Designing a minibinder against a rhodanese-related sulfurtransferase

Target, a rhodanese-related sulfurtransferase from Pseudomonadota (possibly one domain of it): MSLKTLQEIVAETKQSLHCLTPQAASEALEGNSDALVIDVREPGEVADKRPRGTINIPRGVLEMKITDYTMDPDQPIYLHCATGGRAALAAASLEHMGFNSVSIIDCSCDDLITQIGAA

Starting binder: SKELVAKAKELLEKLKENQDDFNEMFMYANQAVMVLKEAIKQRPELAEELEELRRKIRAYGLGEISAEEIIAQVERIIAYLEQ

All structures and binding outcomes here are computational estimates, and none has been measured.

Step 1. Versus the starting design, our first incumbent, the Glu51→Asp variant is probably an equally good binder. Glu51, in the binder's third helix, hydrogen-bonds to Ser33 in a target loop. Aspartate keeps the charge with one carbon less of reach. The variant cannot be placed reliably on the target, so we cannot tell whether the bond survives. The incumbent stays.

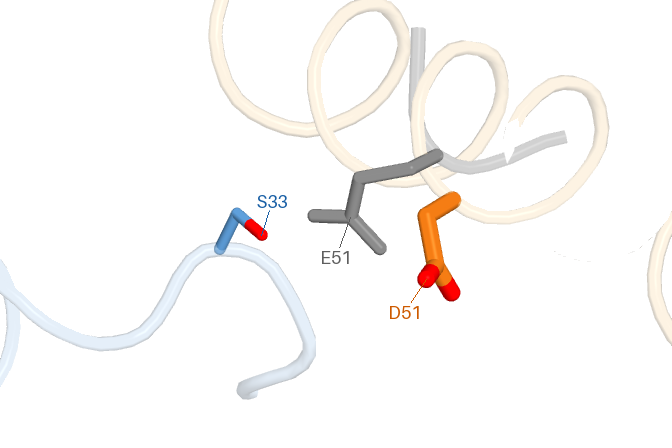
Glu51→Asp beside target Ser33, with the old side chain in gray, the new one in orange and the target in blue. In every panel, a dashed line is a polar contact in that particular model; some don't hold up in repeat predictions, and the text doesn't count them.

Step 2. For Asn30→Tyr/Gly61→Pro, predicted binding goes down. Asn30, in the binder's second helix, rests against target Tyr69, while Gly61, in the third, makes a backbone-to-backbone hydrogen bond with target Gly53. Proline has no amide hydrogen to donate and tends to distort a helix, making it a plausible cause. However, the variant's pose is uncertain and the bulky tyrosine may contribute. Neither mutation is kept.

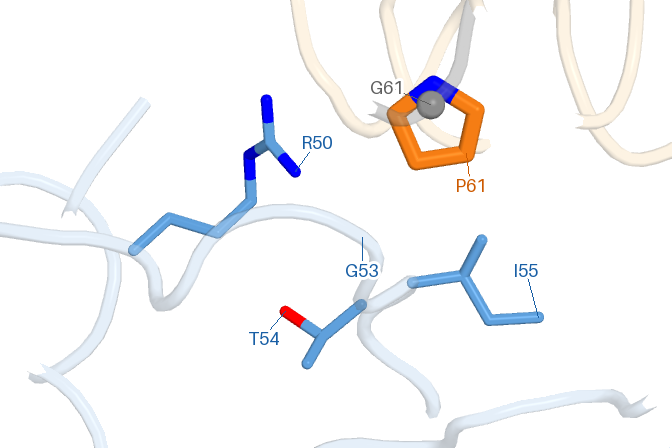
Gly61→Pro with target Arg50, Gly53, Thr54 and Ile55.

Step 3. Phe22→Tyr/Met27→Lys likely makes the binder tighter than the incumbent. Both positions lie in the second helix. Phe22 only grazes target Arg50 and Thr54, whereas tyrosine lies against Arg50 and adds a hydrogen bond to the backbone of target Gly53, a job suited to its hydroxyl. Lys27 preserves methionine's packing against target Asp68 and Tyr69, and brings a positive charge near that aspartate. Either mutation could account for the gain, and both enter the new incumbent.

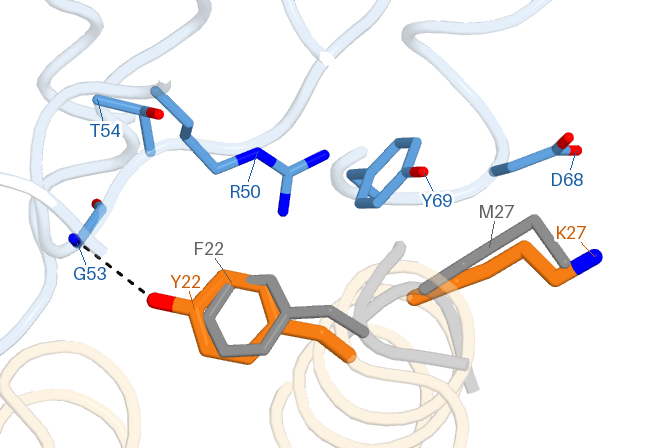
Phe22→Tyr/Met27→Lys with target Arg50, Gly53, Thr54, Asp68 and Tyr69.

Step 4. Compared with the incumbent, the Asn23→Ile variant probably binds about as well. Asn23, in the second helix, hydrogen-bonds to target Arg50 and to the backbone of target Asn56. Isoleucine gives up both bonds and makes nonpolar contact with Arg50. The even result suggests that packing compensates, or that the two bonds are worth little. We keep Asn23.

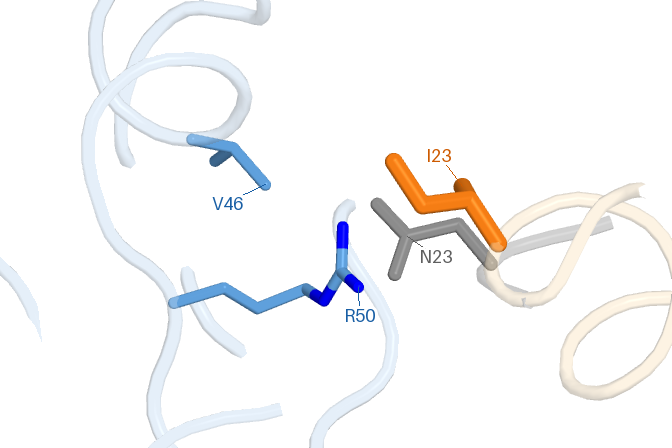
Asn23→Ile near target Val46 and Arg50, with the old binder laid onto the new pose.

Step 5. With Arg58→Ile/Leu62→Phe, predicted binding falls sharply. Both sit in the third helix. Arg58 lightly touches target Leu29, Asn32, Ser33 and Ala35, and the backbone of Leu62 hydrogen-bonds to target Arg52. The pair removes a long, charged side chain beside a partly polar loop and adds a rigid ring nearby. Either might disturb the fit, but there is no dependable pose to show how. The incumbent stands.

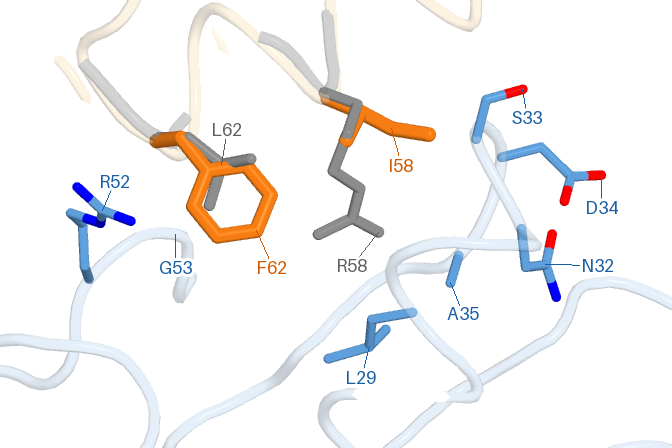
Arg58→Ile/Leu62→Phe laid onto the earlier design's pose, near target Leu29, Asn32, Ser33, Ala35 and Arg52.

Step 6. Asn23→Phe/Gly61→Pro likely makes the binder much looser. Phenylalanine cannot reproduce the side-chain hydrogen bonding of Asn23, and proline again threatens the backbone pairing with target Gly53. Since isoleucine is tolerated at 23, losing polarity there is unlikely to be the whole explanation. Ring size, proline or both may be responsible, and the variant's placement is unresolved. We discard both.

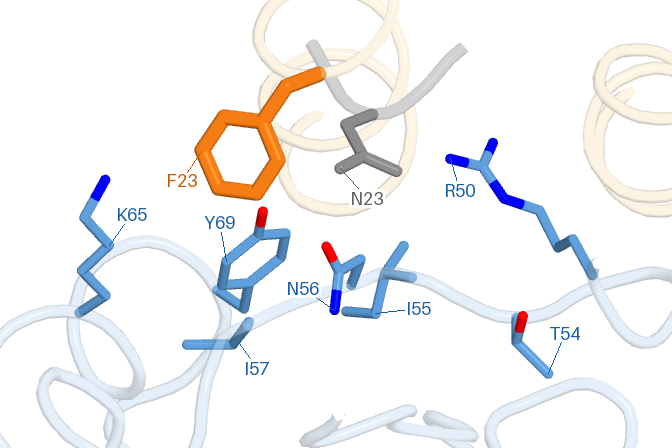
Asn23→Phe among target Arg50, Thr54, Ile55, Asn56 and Tyr69.

Step 7. Against the incumbent, the Gln31→Asn/Arg54→Leu variant is probably the weaker binder. Gln31, in the second helix, touches target Asp68 and hydrogen-bonds to its backbone. Arg54, in the third, lies against target Ser33 and Asp34. Asparagine may be too short for the bond, and leucine removes a positive charge beside an acid. With no trustworthy pose, both explanations remain inferences. The incumbent is unchanged.

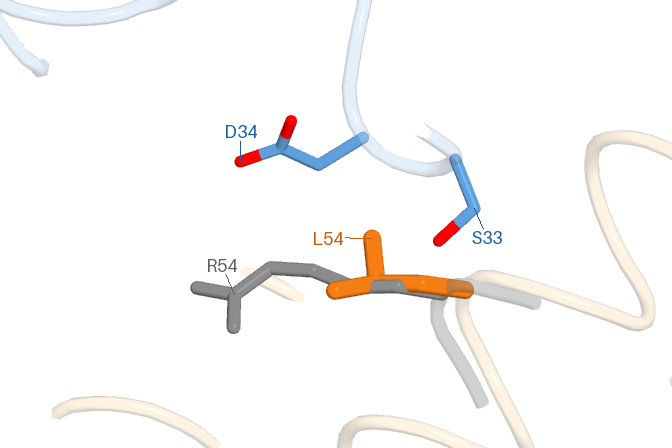
Arg54→Leu beside target Ser33 and Asp34.

Step 8. For Tyr22→Thr/Arg58→Leu, expected binding drops steeply. Threonine retains a hydroxyl but has neither the ring that meets target Arg50 nor, presumably, the reach to the Gly53 backbone. Leucine replaces Arg58 with a shorter, nonpolar group beside the target's Ser33 loop. The prediction settles on no clear arrangement, so we cannot divide the loss between them. Neither is carried forward.

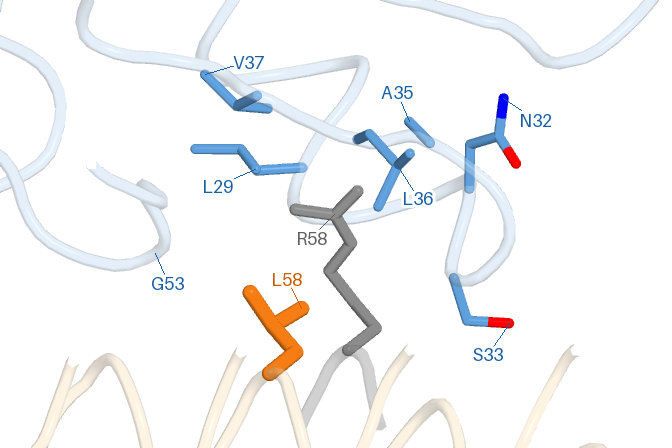
Arg58→Leu near target Leu29, Asn32, Ser33 and Ala35.

Step 9. Arg55→Tyr/Arg58→Tyr likely loosens binding greatly. These arginines sit about one turn apart in the third helix, and Arg55 only brushes target Ser33. Their light contacts do not explain so large a loss, and the variant has no reliable pose. One possibility is that two stiff, neutral rings suit the neighborhood of target Glu30 and Asp34 less well than two flexible cations. Both arginines stay.

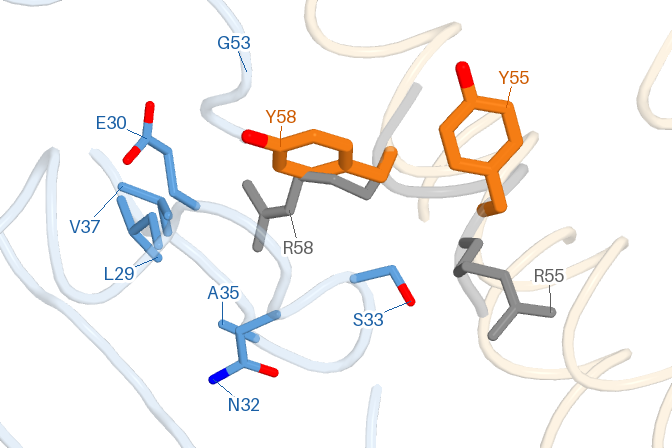
Arg55→Tyr/Arg58→Tyr near target Leu29, Glu30, Asn32, Ser33 and Ala35.

Step 10. Versus the incumbent, the Arg55→Asn/Arg58→Gln variant is probably weaker. These amides can hydrogen-bond to the target's Ser33 loop in principle, and they avoid the bulk of tyrosine, yet the pose is again uncertain. Taken with step 9, this suggests that polarity alone is insufficient and that arginine's charge or length matters at one or both positions. The incumbent holds.

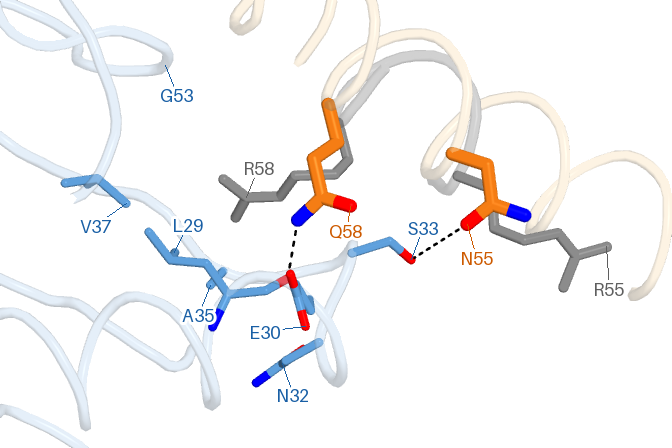
Arg55→Asn/Arg58→Gln near target Leu29, Glu30, Asn32, Ser33 and Ala35.

Step 11. With Arg58→Tyr/Leu62→Tyr, predicted binding declines. Arg58 again gives way to a neutral residue beside target Leu29 and Ser33. Leu62 bonds to target Arg52 through its backbone, so a ring is unnecessary for that bond and might crowd it, although no firm pose confirms this. Every replacement of Arg58 so far accompanies a loss, but always alongside another mutation. We retain Arg58 and Leu62.

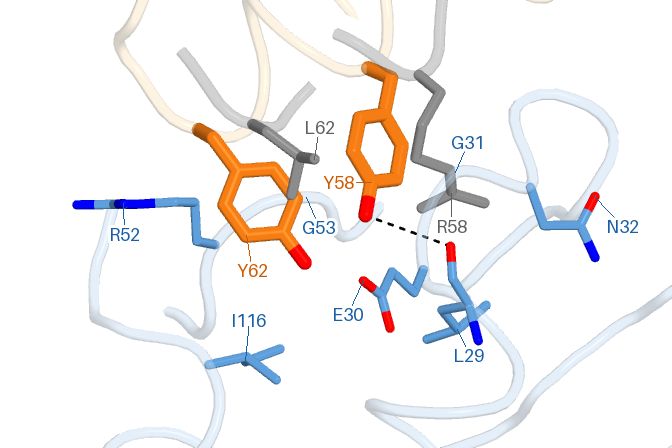
Arg58→Tyr/Leu62→Tyr near target Leu29, Glu30, Asn32, Arg52 and Gly53.

Step 12. Phe26→Trp/Leu62→Phe likely yields a far looser binder. Phe26, in the second helix, makes a hydrophobic contact with Ile55 on a target strand. Tryptophan may be too large for this space, and an aromatic residue at 62 has already appeared in two variants predicted to be weaker. Crowding at either site is plausible, though the variant cannot be positioned with confidence. Both mutations are dropped.

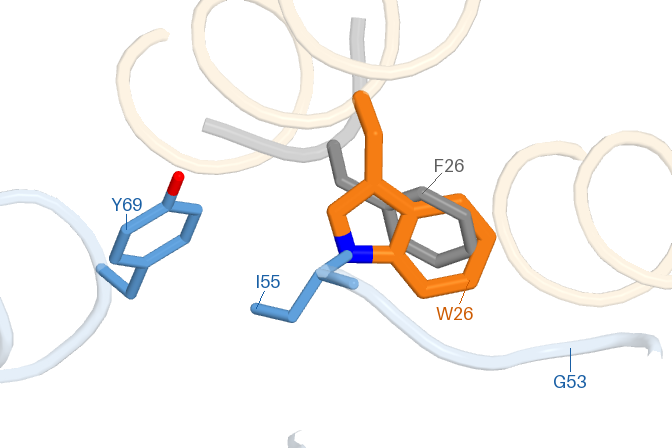
Phe26→Trp with target Gly53, Ile55 and Tyr69.

Step 13. Relative to the incumbent, the Phe26→Lys/Lys27→Phe variant is probably much weaker. The composition is unchanged, since two neighbors simply trade places. If the binder sat as before, a charge would face the nonpolar target Ile55, and a ring would replace the lysine beside target Asp68. The pose is unreliable, but such a mismatch would illustrate why each side chain must suit its own patch of surface. The original order stays.

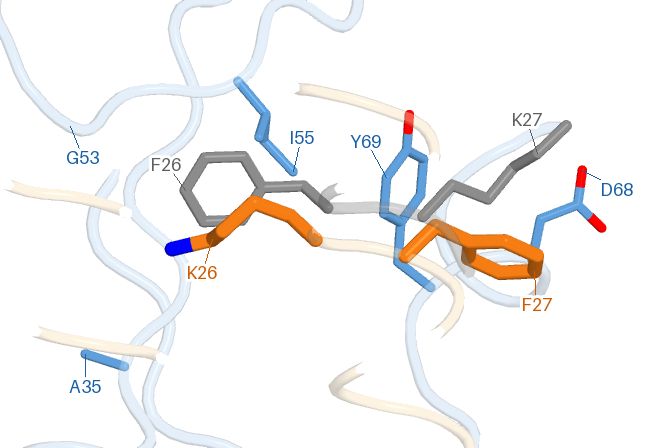
Phe26→Lys/Lys27→Phe with target Ile55, Asp68 and Tyr69.

Step 14. For Asn30→Leu/Glu51→Lys, predicted binding stays about level. Leucine rests against target Tyr69 as asparagine does, while Lys51 loses the hydrogen bond to target Ser33 and finds no lasting partner. Elsewhere, binder Tyr22 shifts its backbone partner from target Gly53 to Thr54, and binder Asn23 releases target Arg50. The Glu51 bond seems dispensable, unless leucine offsets its loss. The incumbent remains.

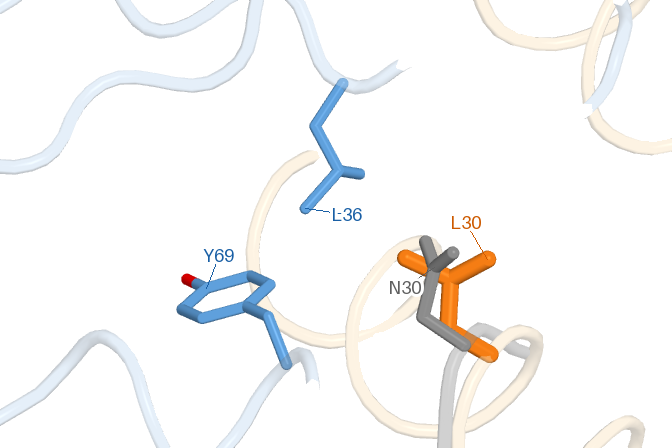
Asn30→Leu with target Leu36 and Tyr69.

Step 15. Asn23→Asp/Asn30→Arg likely makes the binder much tighter. Asp23 exchanges asparagine's hydrogen bonds for a salt bridge with target Arg50. Where Asn30 meets only target Tyr69, Arg30 forms a salt bridge with Asp34, lies against Leu36 and Tyr69, and hydrogen-bonds to Gln75 and the Tyr69 backbone. Arginine suits this mixed surface because it has a nonpolar stem and a charged tip.

Elsewhere, binder Glu64 regains a salt bridge with target Arg52 seen in the starting design, Arg55 settles against target Ser33, and Tyr22 switches from target Gly53 to Thr54. Binder Gln31 loses its packing against target Asp68. Complementary charge plausibly drives the gain, though we cannot apportion it between the mutations. This variant becomes the incumbent.

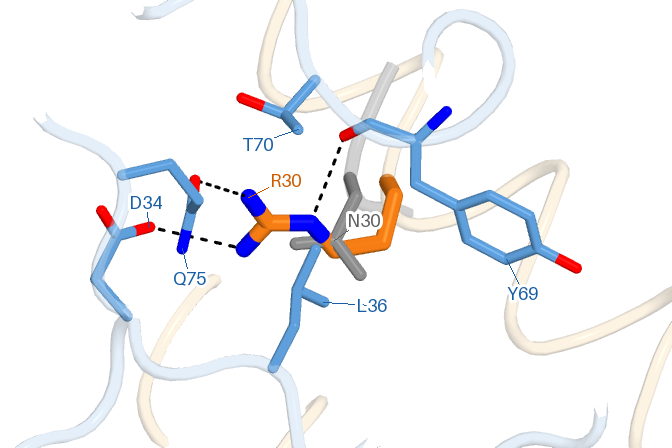
Asn30→Arg with target Asp34, Leu36, Tyr69, Thr70 and Gln75.

Step 16. Versus this incumbent, the Arg30→Glu/Glu51→Leu variant is probably a far weaker binder. Glu30 still touches target Leu36 and Tyr69, but the salt bridge and hydrogen bonds are gone, and a negative charge now sits near target Asp34. Leu51 merely skims target Ser33. Binder Lys27 also loses contact with target Asp68. New bonds from binder Lys37 to target Asp72 and from binder Arg58 to the target Ala35 backbone do not compensate. Because position 51 appears tolerant in steps 1 and 14, the charge reversal at 30 is the likelier cause. We keep Arg30 and Glu51.

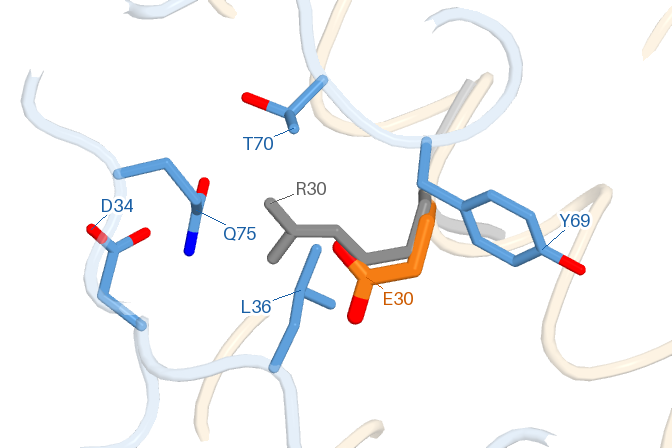
Arg30→Glu with target Asp34, Leu36, Tyr69, Thr70 and Gln75.

Step 17. With Ile40→Val, predicted binding goes up. This second-helix position makes no persistent target contact before or after losing one carbon, so the effect is presumably indirect. Binder Met34 regains contact with target Met71, and binder Lys37 forms a salt bridge with target Asp72. Meanwhile, binder Arg55 and Glu64 lose their contacts with target Ser33 and Arg52, respectively. A small shift in helix packing could explain this, but the contacts do not establish a mechanism. Val40 is kept.

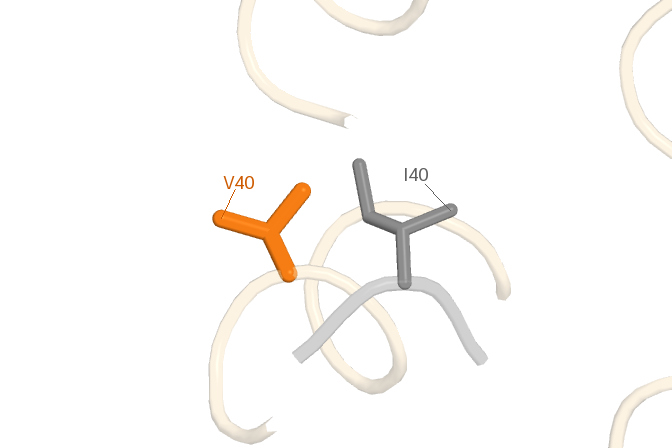
Ile40→Val, with no target residue close enough to be drawn.

The best design overall carries Phe22→Tyr/Asn23→Asp/Met27→Lys/Asn30→Arg/Ile40→Val. Its interface is modelled with confidence, and it is predicted to bind far better than the starting design.

Final binder: SKELVAKAKELLEKLKENQDDYDEMFKYARQAVMVLKEAVKQRPELAEELEELRRKIRAYGLGEISAEEIIAQVERIIAYLEQ

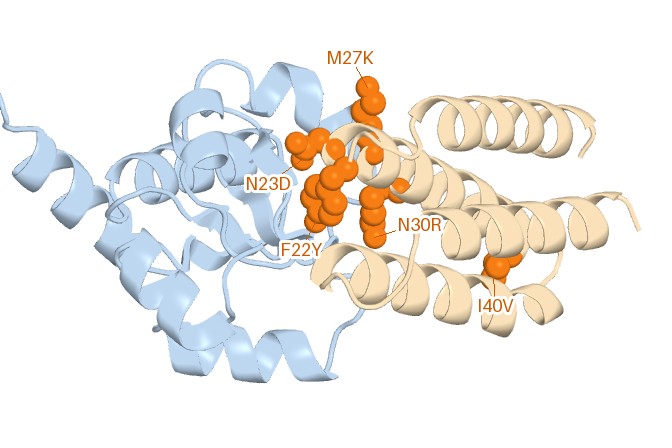
The whole final complex, with the target in pale blue, the binder in pale orange and the side chains that differ from the start as orange spheres.

For this target, the predictions favor a second helix that combines matched charges with close packing. Target Arg50 is well served by tyrosine at binder position 22, which also bonds to the Thr54 backbone, and by aspartate at 23. Arginine at 30 reaches target Asp34, Leu36, Tyr69 and Gln75, and Lys37 pairs with target Asp72. Binder Phe26 covers target Ile55, while Lys27, Gln31 and Met34 line the target stretch from Asp68 to Met71. Away from the interface, valine is preferred to isoleucine at binder position 40.

In the third helix, the predictions favor retaining Arg54 opposite target Asp34, Arg58 beside target Leu29 and Ser33, Gly61 for backbone pairing with target Gly53, and Leu62 against target Arg52. Binder position 51 looks comparatively permissive. They disfavor an acid at 30, proline at 61, aromatic rings at 62, tryptophan or lysine at 26, and neutral replacements for the third-helix arginines. Each of these cautions comes from paired mutations, so it is less certain for any single residue than for the pair.